Nanobody design against a HEPN domain protein

The target was a HEPN domain protein from the unclassified Parcubacteria group.

Target sequence: MNPYQKQVDFFILEAKRHFKTAVSLYKGKHYDWSLFVGHLTLEKLLKAAVIVATNKPAPYIHNLQELAKRARLELSVQQIADLGEITTFNLAVRYEAEQYAFYKKCAAAYAKKWLRKIEKFKLWLEKNLSNP

Starting nanobody, numbered sequentially rather than by an antibody scheme: EVQLVESGGGLVQPGGSLRLSCTTSTSISNILLLGWYRQAPGKQRELVASISSGGGISYADSMKGRFTISRDNARNTVFLEMNNLTTEDTAVYYCNALTVDSGWNLHLYWGQGTQVTVSS

The two are predicted to dock like this:
Amino acid sequence: MNPYQKQVDFFILEAKRHFKTAVSLYKGKHYDWSLFVGHLTLEKLLKAAVIVATNKPAPYIHNLQELAKRARLELSVQQIADLGEITTFNLAVRYEAEQYAFYKKCAAAYAKKWLRKIEKFKLWLEKNLSNP
Amino acid sequence: EVQLVESGGGLVQPGGSLRLSCTTSTSISNILLLGWYRQAPGKQRELVASISSGGGISYADSMKGRFTISRDNARNTVFLEMNNLTTEDTAVYYCNALTVDSGWNLHLYWGQGTQVTVSS
Repeated sequence: MNPYQKQVDFFILEAKRHFKTAVSLYKGKHYDWSLFVGHLTLEKLLKAAVIVATNKPAPYIHNLQELAKRARLELSVQQIADLGEITTFNLAVRYEAEQYAFYKKCAAAYAKKWLRKIEKFKLWLEKNLSNP
Repeated sequence: EVQLVESGGGLVQPGGSLRLSCTTSTSISNILLLGWYRQAPGKQRELVASISSGGGISYADSMKGRFTISRDNARNTVFLEMNNLTTEDTAVYYCNALTVDSGWNLHLYWGQGTQVTVSS
């Protein structure tokens, strides 16, 4: 039905793989990279959701709030705010000067909190993609 | 396509020391995370130590104080200095690299490993 269904399926598979990697990185105490890879989990699922909503190829966008808007998802104020914070997890990759600051910010408790929030979002998005 | 080549393994007596090296085919300043893992016969591969591009270092709890990870960006090399070795440290030691490409796809690369044997 959707001409890009193979890309949707691929992004869903990649999201599952990325979340497993994020959990492994957390267990290895690499909290900054755990959250970065966790954020990629949501990026892949949101791109899949954009394809489903638009019947067009995935956009080259890294802002999770913008992806959710293009996916026409109805999000609470808290969900929108959380996506804003999670989007910042890519700053160390985008800007070399941000690597140490992000490393310092990512204590175990901060990473645990946000990894749990990412998991909640992941499950919610997977449900929406399975039962649109 | 990052190639990783480990060296420095070998046979050593208990209480001895070894220094492992892992040379990468690309600048290590562009690699998000470099790690040393080991796998003893019949056991699962386990993290030993890792070092991030931002300078963060992590050790498995049992390795603290005996093992030191470091890097030399100019030589594209990460090191594992192992001291006070015991027979329980006998394993194949692997270097790995986590990278992200320009499309934000993750890639995990492994070396072929170097054998460390601690024996009388």

All structures and binding effects described here were computed, and none was measured.

Trial 1 tested W104M in the nanobody's CDR3, where Trp104 lay against the target's His39, Leu40, His62 and Asn90. The modelled interaction was about as strong as before, so the starting design remained the template, the running best on which mutations were made. Methionine kept Leu40 and traded the other partners for Phe36 and Arg94. This patch apparently accepted a flexible hydrophobic chain in place of the large ring system.

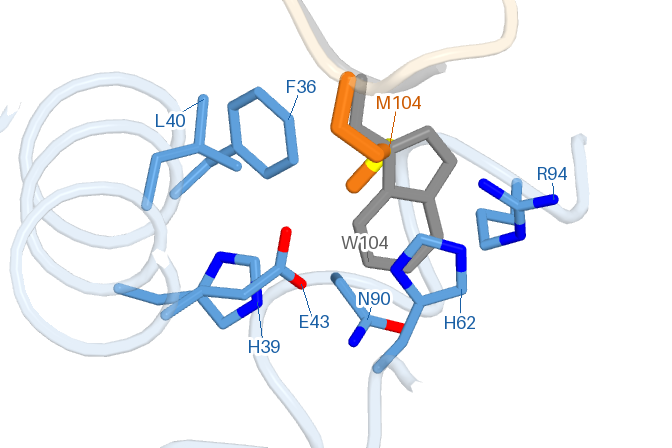
W104M is shown with target Phe36, His39, Leu40, His62, Asn90 and Arg94, with the old side chain in gray, the new one in orange and target residues in blue. Throughout, dashed lines are the polar contacts of just the one model drawn; the text follows the consensus of the predictions, so the two can differ.

Trial 2 combined S50N in CDR2 with W104L and L106I in CDR3. Ser50 had hydrogen-bonded to target His30, Trp104 had covered the patch around Leu40, and Leu106 had touched target His18, Val37 and Leu40. The variant was far inferior by the score and was dropped. No reliable complex was predicted, and the loss could not be assigned to any one mutation.

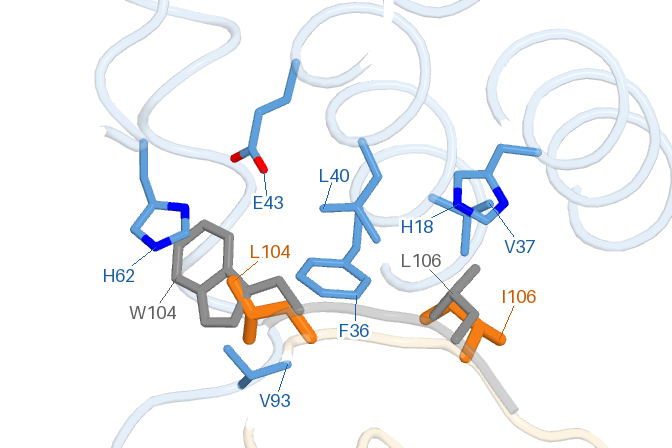
W104L and L106I are shown with target His18, Phe36, Val37, Leu40 and His62.

Trial 3 made L106P alone, replacing the leucine that rested against target His18, Val37 and Leu40. The modelled interaction weakened, and the binder could not be placed with confidence. Proline has less reach than leucine and restricts the backbone, either of which could have disturbed the fit of CDR3.

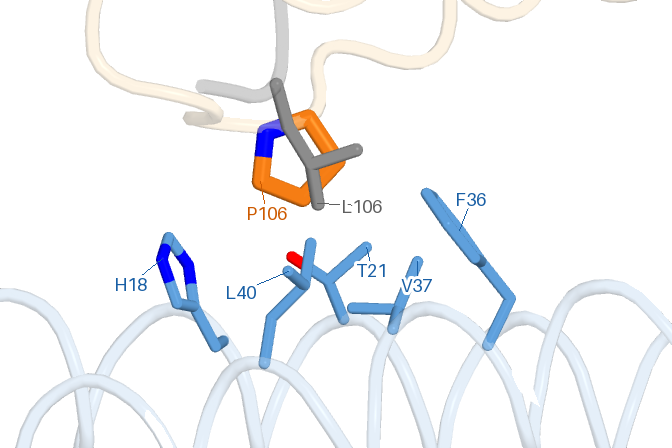
L106P is shown with target His18, Thr21, Phe36, Val37 and Leu40.

Trial 4 introduced L33F in CDR1, where Leu33 leaned on target His30. By the score, this design was inferior to the template. Its binding arrangement was uncertain, so it could only be guessed that a rigid aromatic ring fitted poorly beside the histidine.

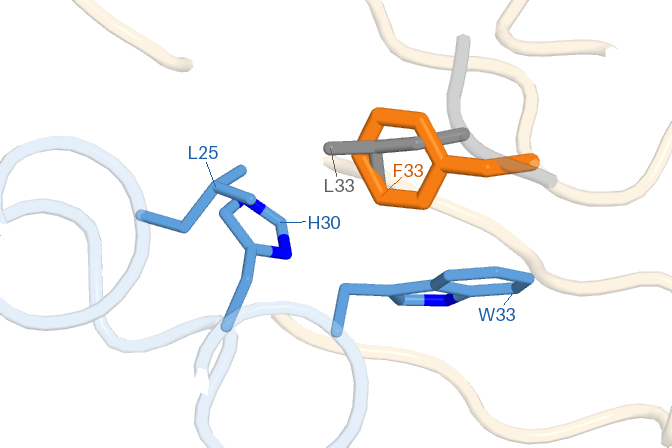
L33F is shown with target Leu25, His30 and Trp33.

In trial 5, L33E put a carboxylate in place of the same leucine next to target His30. The predicted interaction came out weaker, again without a dependable pose. Glutamate can pair with histidine, but partly burying a charge is costly. Together with the phenylalanine result, this suggested a preference for a medium-sized aliphatic side chain.

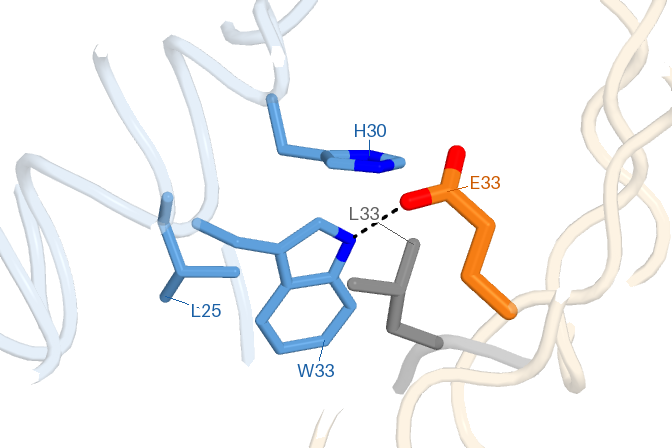
L33E is shown with target Leu25, His30 and Trp33.

Trial 6 tried L106F at the CDR3 contact with target His18, Val37 and Leu40. The modelled interaction became much weaker, and no trustworthy complex emerged. Phenylalanine is hydrophobic like leucine, so the site probably selected for shape as well.

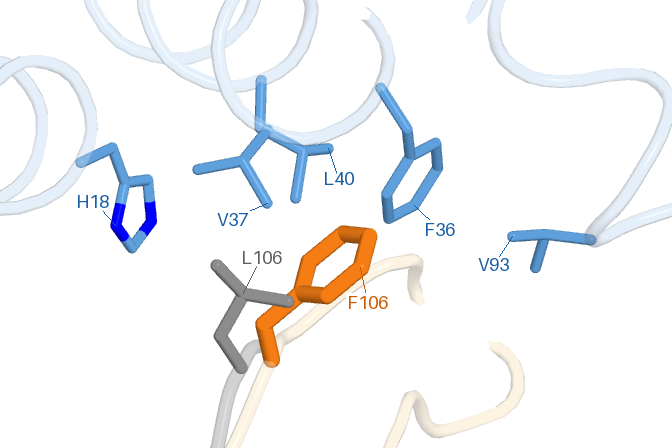
L106F, overlaid on the template's pose, is shown with target His18, Phe36, Val37 and Leu40.

Trial 7 made G56H in CDR2, at a glycine that only grazed target Tyr103. The result was inferior by the score, with the binder's placement left unresolved. A bulky ring may have crowded the interface or strained the loop, though there were no reliable contacts to check this against.

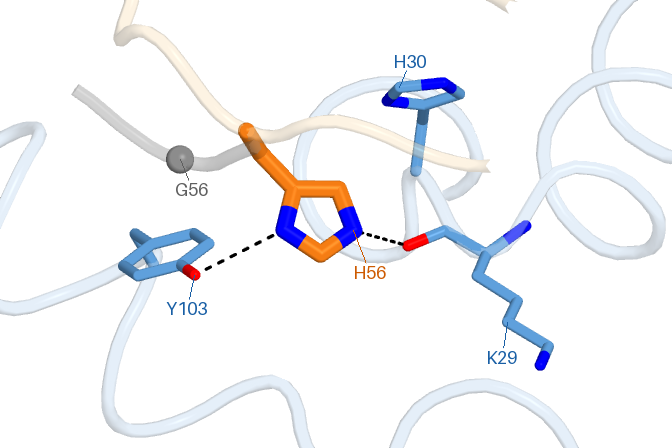
G56H is shown with target Lys29, His30 and Tyr103.

Trial 8 tested N105W in CDR3, where Asn105 hydrogen-bonded to target Lys44. The design was level with the template by the score and was not adopted. The tryptophan spread over target Phe10, Phe11, Glu14 and Lys44, while the backbone of binder Trp104 picked up a hydrogen bond to Lys44. The added surface may only have offset the loss of asparagine's own bond.

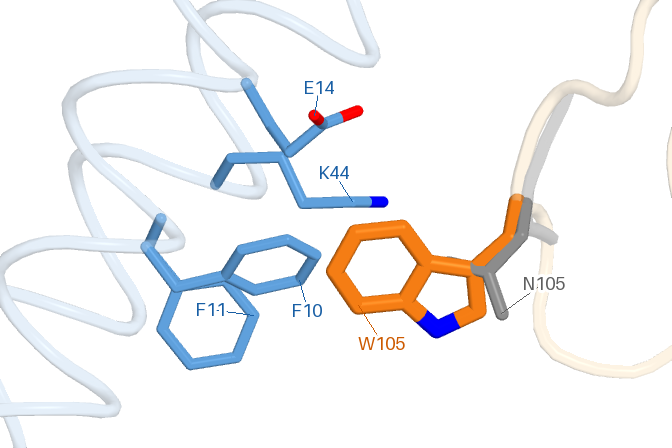
N105W is shown with target Phe10, Phe11, Glu14 and Lys44.

Trial 9 used L106N, exchanging the leucine beside target His18, Val37 and Leu40 for a polar residue of similar size. A large drop in modelled interaction strength followed, and the pose was unreliable. An amide facing valine and leucine would likely shed water without finding enough hydrogen-bond partners.

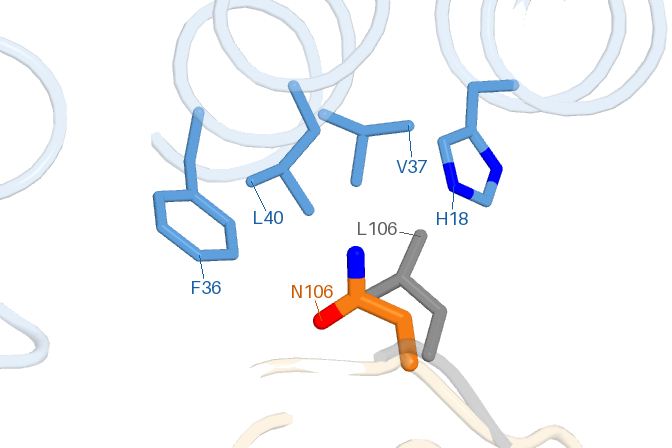
L106N, overlaid on the template's pose, is shown with target His18, Phe36, Val37 and Leu40.

Trial 10 applied W104F to the tryptophan contacting target His39, Leu40, His62 and Asn90. This design was superior by the score and became the template. Phenylalanine retained all those partners and added Arg94. The smaller ring may have settled more comfortably than tryptophan while preserving a flat face that methionine lacked.

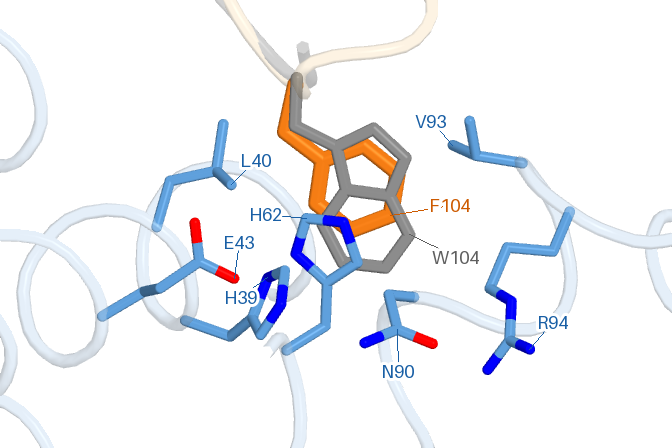
W104F is shown with target His39, Leu40, His62, Asn90 and Arg94.

Trial 11 added G54L in CDR2, where Gly54 made only glancing contact with target Trp33, Gln99 and Tyr103. The modelled interaction got weaker, and the template was kept. Leucine touched Gln99, but neighboring binder Ser53 lost its hydrogen bond to that residue. In CDR3, Phe104 left target His39 and Arg94 and met Ala92, while Leu106 reached Thr21. The bulkier side chain seemed to have nudged the whole binder, at a net cost.

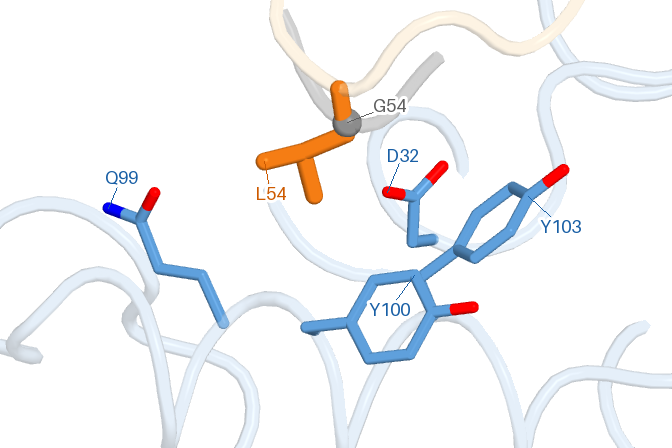
G54L is shown with target Asp32, Gln99, Tyr100 and Tyr103.

Trial 12 brought together G54Q, G56P and L106V. Gly54 had brushed target Trp33, Gln99 and Tyr103, Gly56 had brushed His30 and Tyr103, and Leu106 had sat against His18, Val37 and Leu40. The combination proved inferior by the score and was set aside.

Gln54 hydrogen-bonded to target Gln99, and Pro56 met Tyr103. Val106 formed backbone hydrogen bonds to Arg17 and His18 and kept Val37, but no longer reached Leu40. Elsewhere, binder Leu98 gained target Leu25, while binder Leu32, Ser53 and Phe104 lost Phe36, Gln99 and His39, respectively. The new contacts apparently did not repay the lost ones, although no single mutation could be blamed.

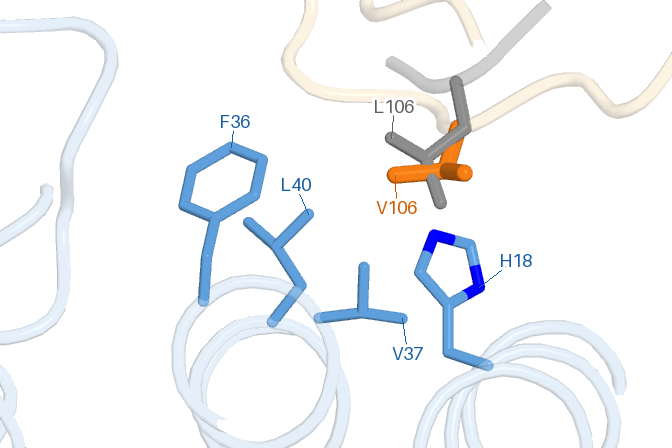
L106V is shown with target His18, Phe36, Val37 and Leu40.

Trial 13 placed L106R at the leucine facing target His18, Val37 and Leu40. The modelled interaction was far weaker, with no credible binding geometry. A long, charged side chain was probably ill suited to this mostly nonpolar spot, consistent with the other substitutions pointing to a need for leucine's shape and hydrophobicity.

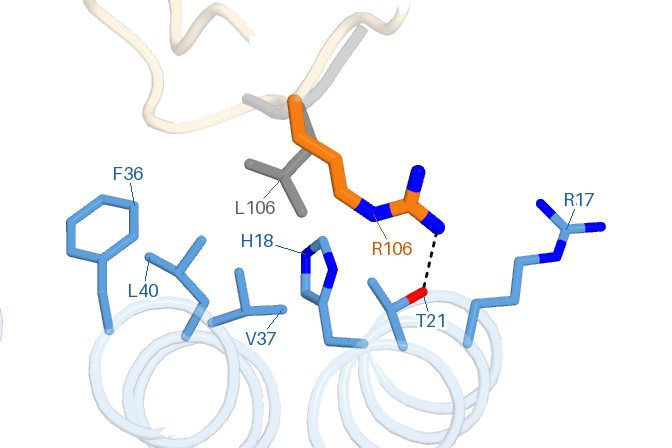
L106R is shown with target Arg17, His18, Thr21, Phe36, Val37 and Leu40.

Trial 14 made G54S, at the glycine lying loosely near target Trp33, Gln99 and Tyr103. The modelled interaction grew much stronger, and this design became the template, now carrying G54S and W104F. Serine hydrogen-bonded to target Asp32 and Trp33 and nestled against Gln99 and Tyr103. Its short hydroxyl side chain likely reached polar partners that glycine could not, without the displacement seen in the leucine and glutamine variants.

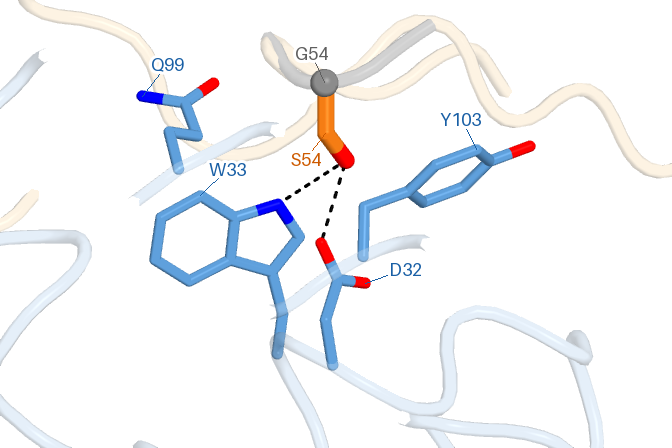
G54S is shown with target Asp32, Trp33, Gln99 and Tyr103.

Trial 15 tested F104E. In the current template, Phe104 contacted target Phe36, His39, Leu40, His62, Asn90, Val93 and Arg94. The variant was inferior by the score and was not carried forward. Glutamate kept Leu40 and hydrogen-bonded to His62, but gave up the other contacts and came close to the negatively charged target Glu43. Binder Gly103 gained a backbone hydrogen bond to Lys44, and Leu106 exchanged Leu40 for Thr21. Lost nonpolar contact and charge repulsion plausibly outweighed the new bonds.

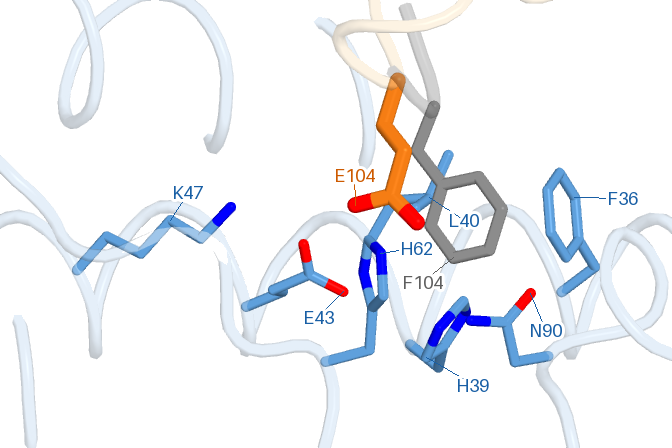
F104E is shown with target Phe36, His39, Leu40, Glu43 and His62.

Trial 16 combined L32I and L34T in CDR1 with G56S in CDR2. Leu32 had rested on target Trp33, Leu34 had no consistent target contact, and Gly56 had skimmed His30 and Tyr103. The modelled interaction strengthened, and all three mutations entered the template.

Ile32 touched both Trp33 and Phe36, Thr34 still had no steady partner, and Ser56 hydrogen-bonded to His30. Binder Ser53 gained a hydrogen bond to Trp33, while Ser54 lost contact with Gln99. Closer aromatic contact and added hydrogen bonding could both have helped, and serine may have fitted at position 56 where histidine was too large, but the contributions were not separated.

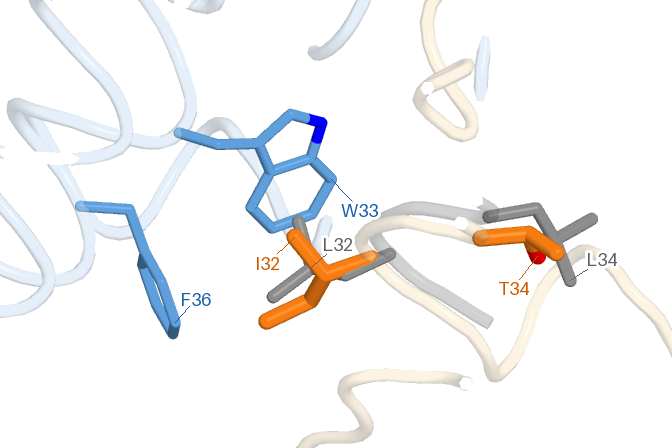
L32I and L34T are shown with target Trp33 and Phe36.

The best design overall carried L32I, L34T, G54S, G56S and W104F. It was far superior to the start by the score, and its interface was predicted with confidence.

Final sequence: EVQLVESGGGLVQPGGSLRLSCTTSTSISNIILTGWYRQAPGKQRELVASISSSGSISYADSMKGRFTISRDNARNTVFLEMNNLTTEDTAVYYCNALTVDSGFNLHLYWGQGTQVTVSS

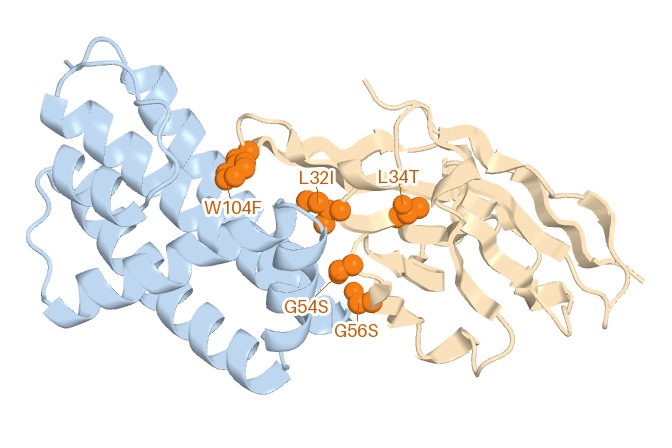
The whole final complex is shown with the target in pale blue, the binder in pale orange and the side chains that differ from the start as orange spheres.

Against this target, the predictions favored hydrophobic side chains in CDR3, over the helical surface around target Phe36, Val37 and Leu40. Binder position 104 did best with phenylalanine, tolerated tryptophan or methionine, and disfavored a negative charge near target Glu43. Position 106 favored leucine, with proline, phenylalanine, asparagine and arginine all to be avoided. Val100 added contact with target Phe36, while position 105, beside target Lys44, accepted asparagine or tryptophan. In CDR1, the favored residues were aliphatic: Ile32 against target Trp33 and Phe36, and Leu33, rather than phenylalanine or glutamate, against His30.

In CDR2, the predictions favored small hydrogen-bonding side chains. Serine at position 54, bonding to target Asp32 and Trp33, gave the largest predicted gain from a single mutation. Ser50 and Ser56 bonded to target His30, Ser53 to Trp33 and Gln99, and Ser58 to the backbone of Gly28. Designs with larger residues at positions 54 or 56 had weaker modelled interactions, suggesting that this edge of the site rewards a well-placed hydroxyl more than added bulk.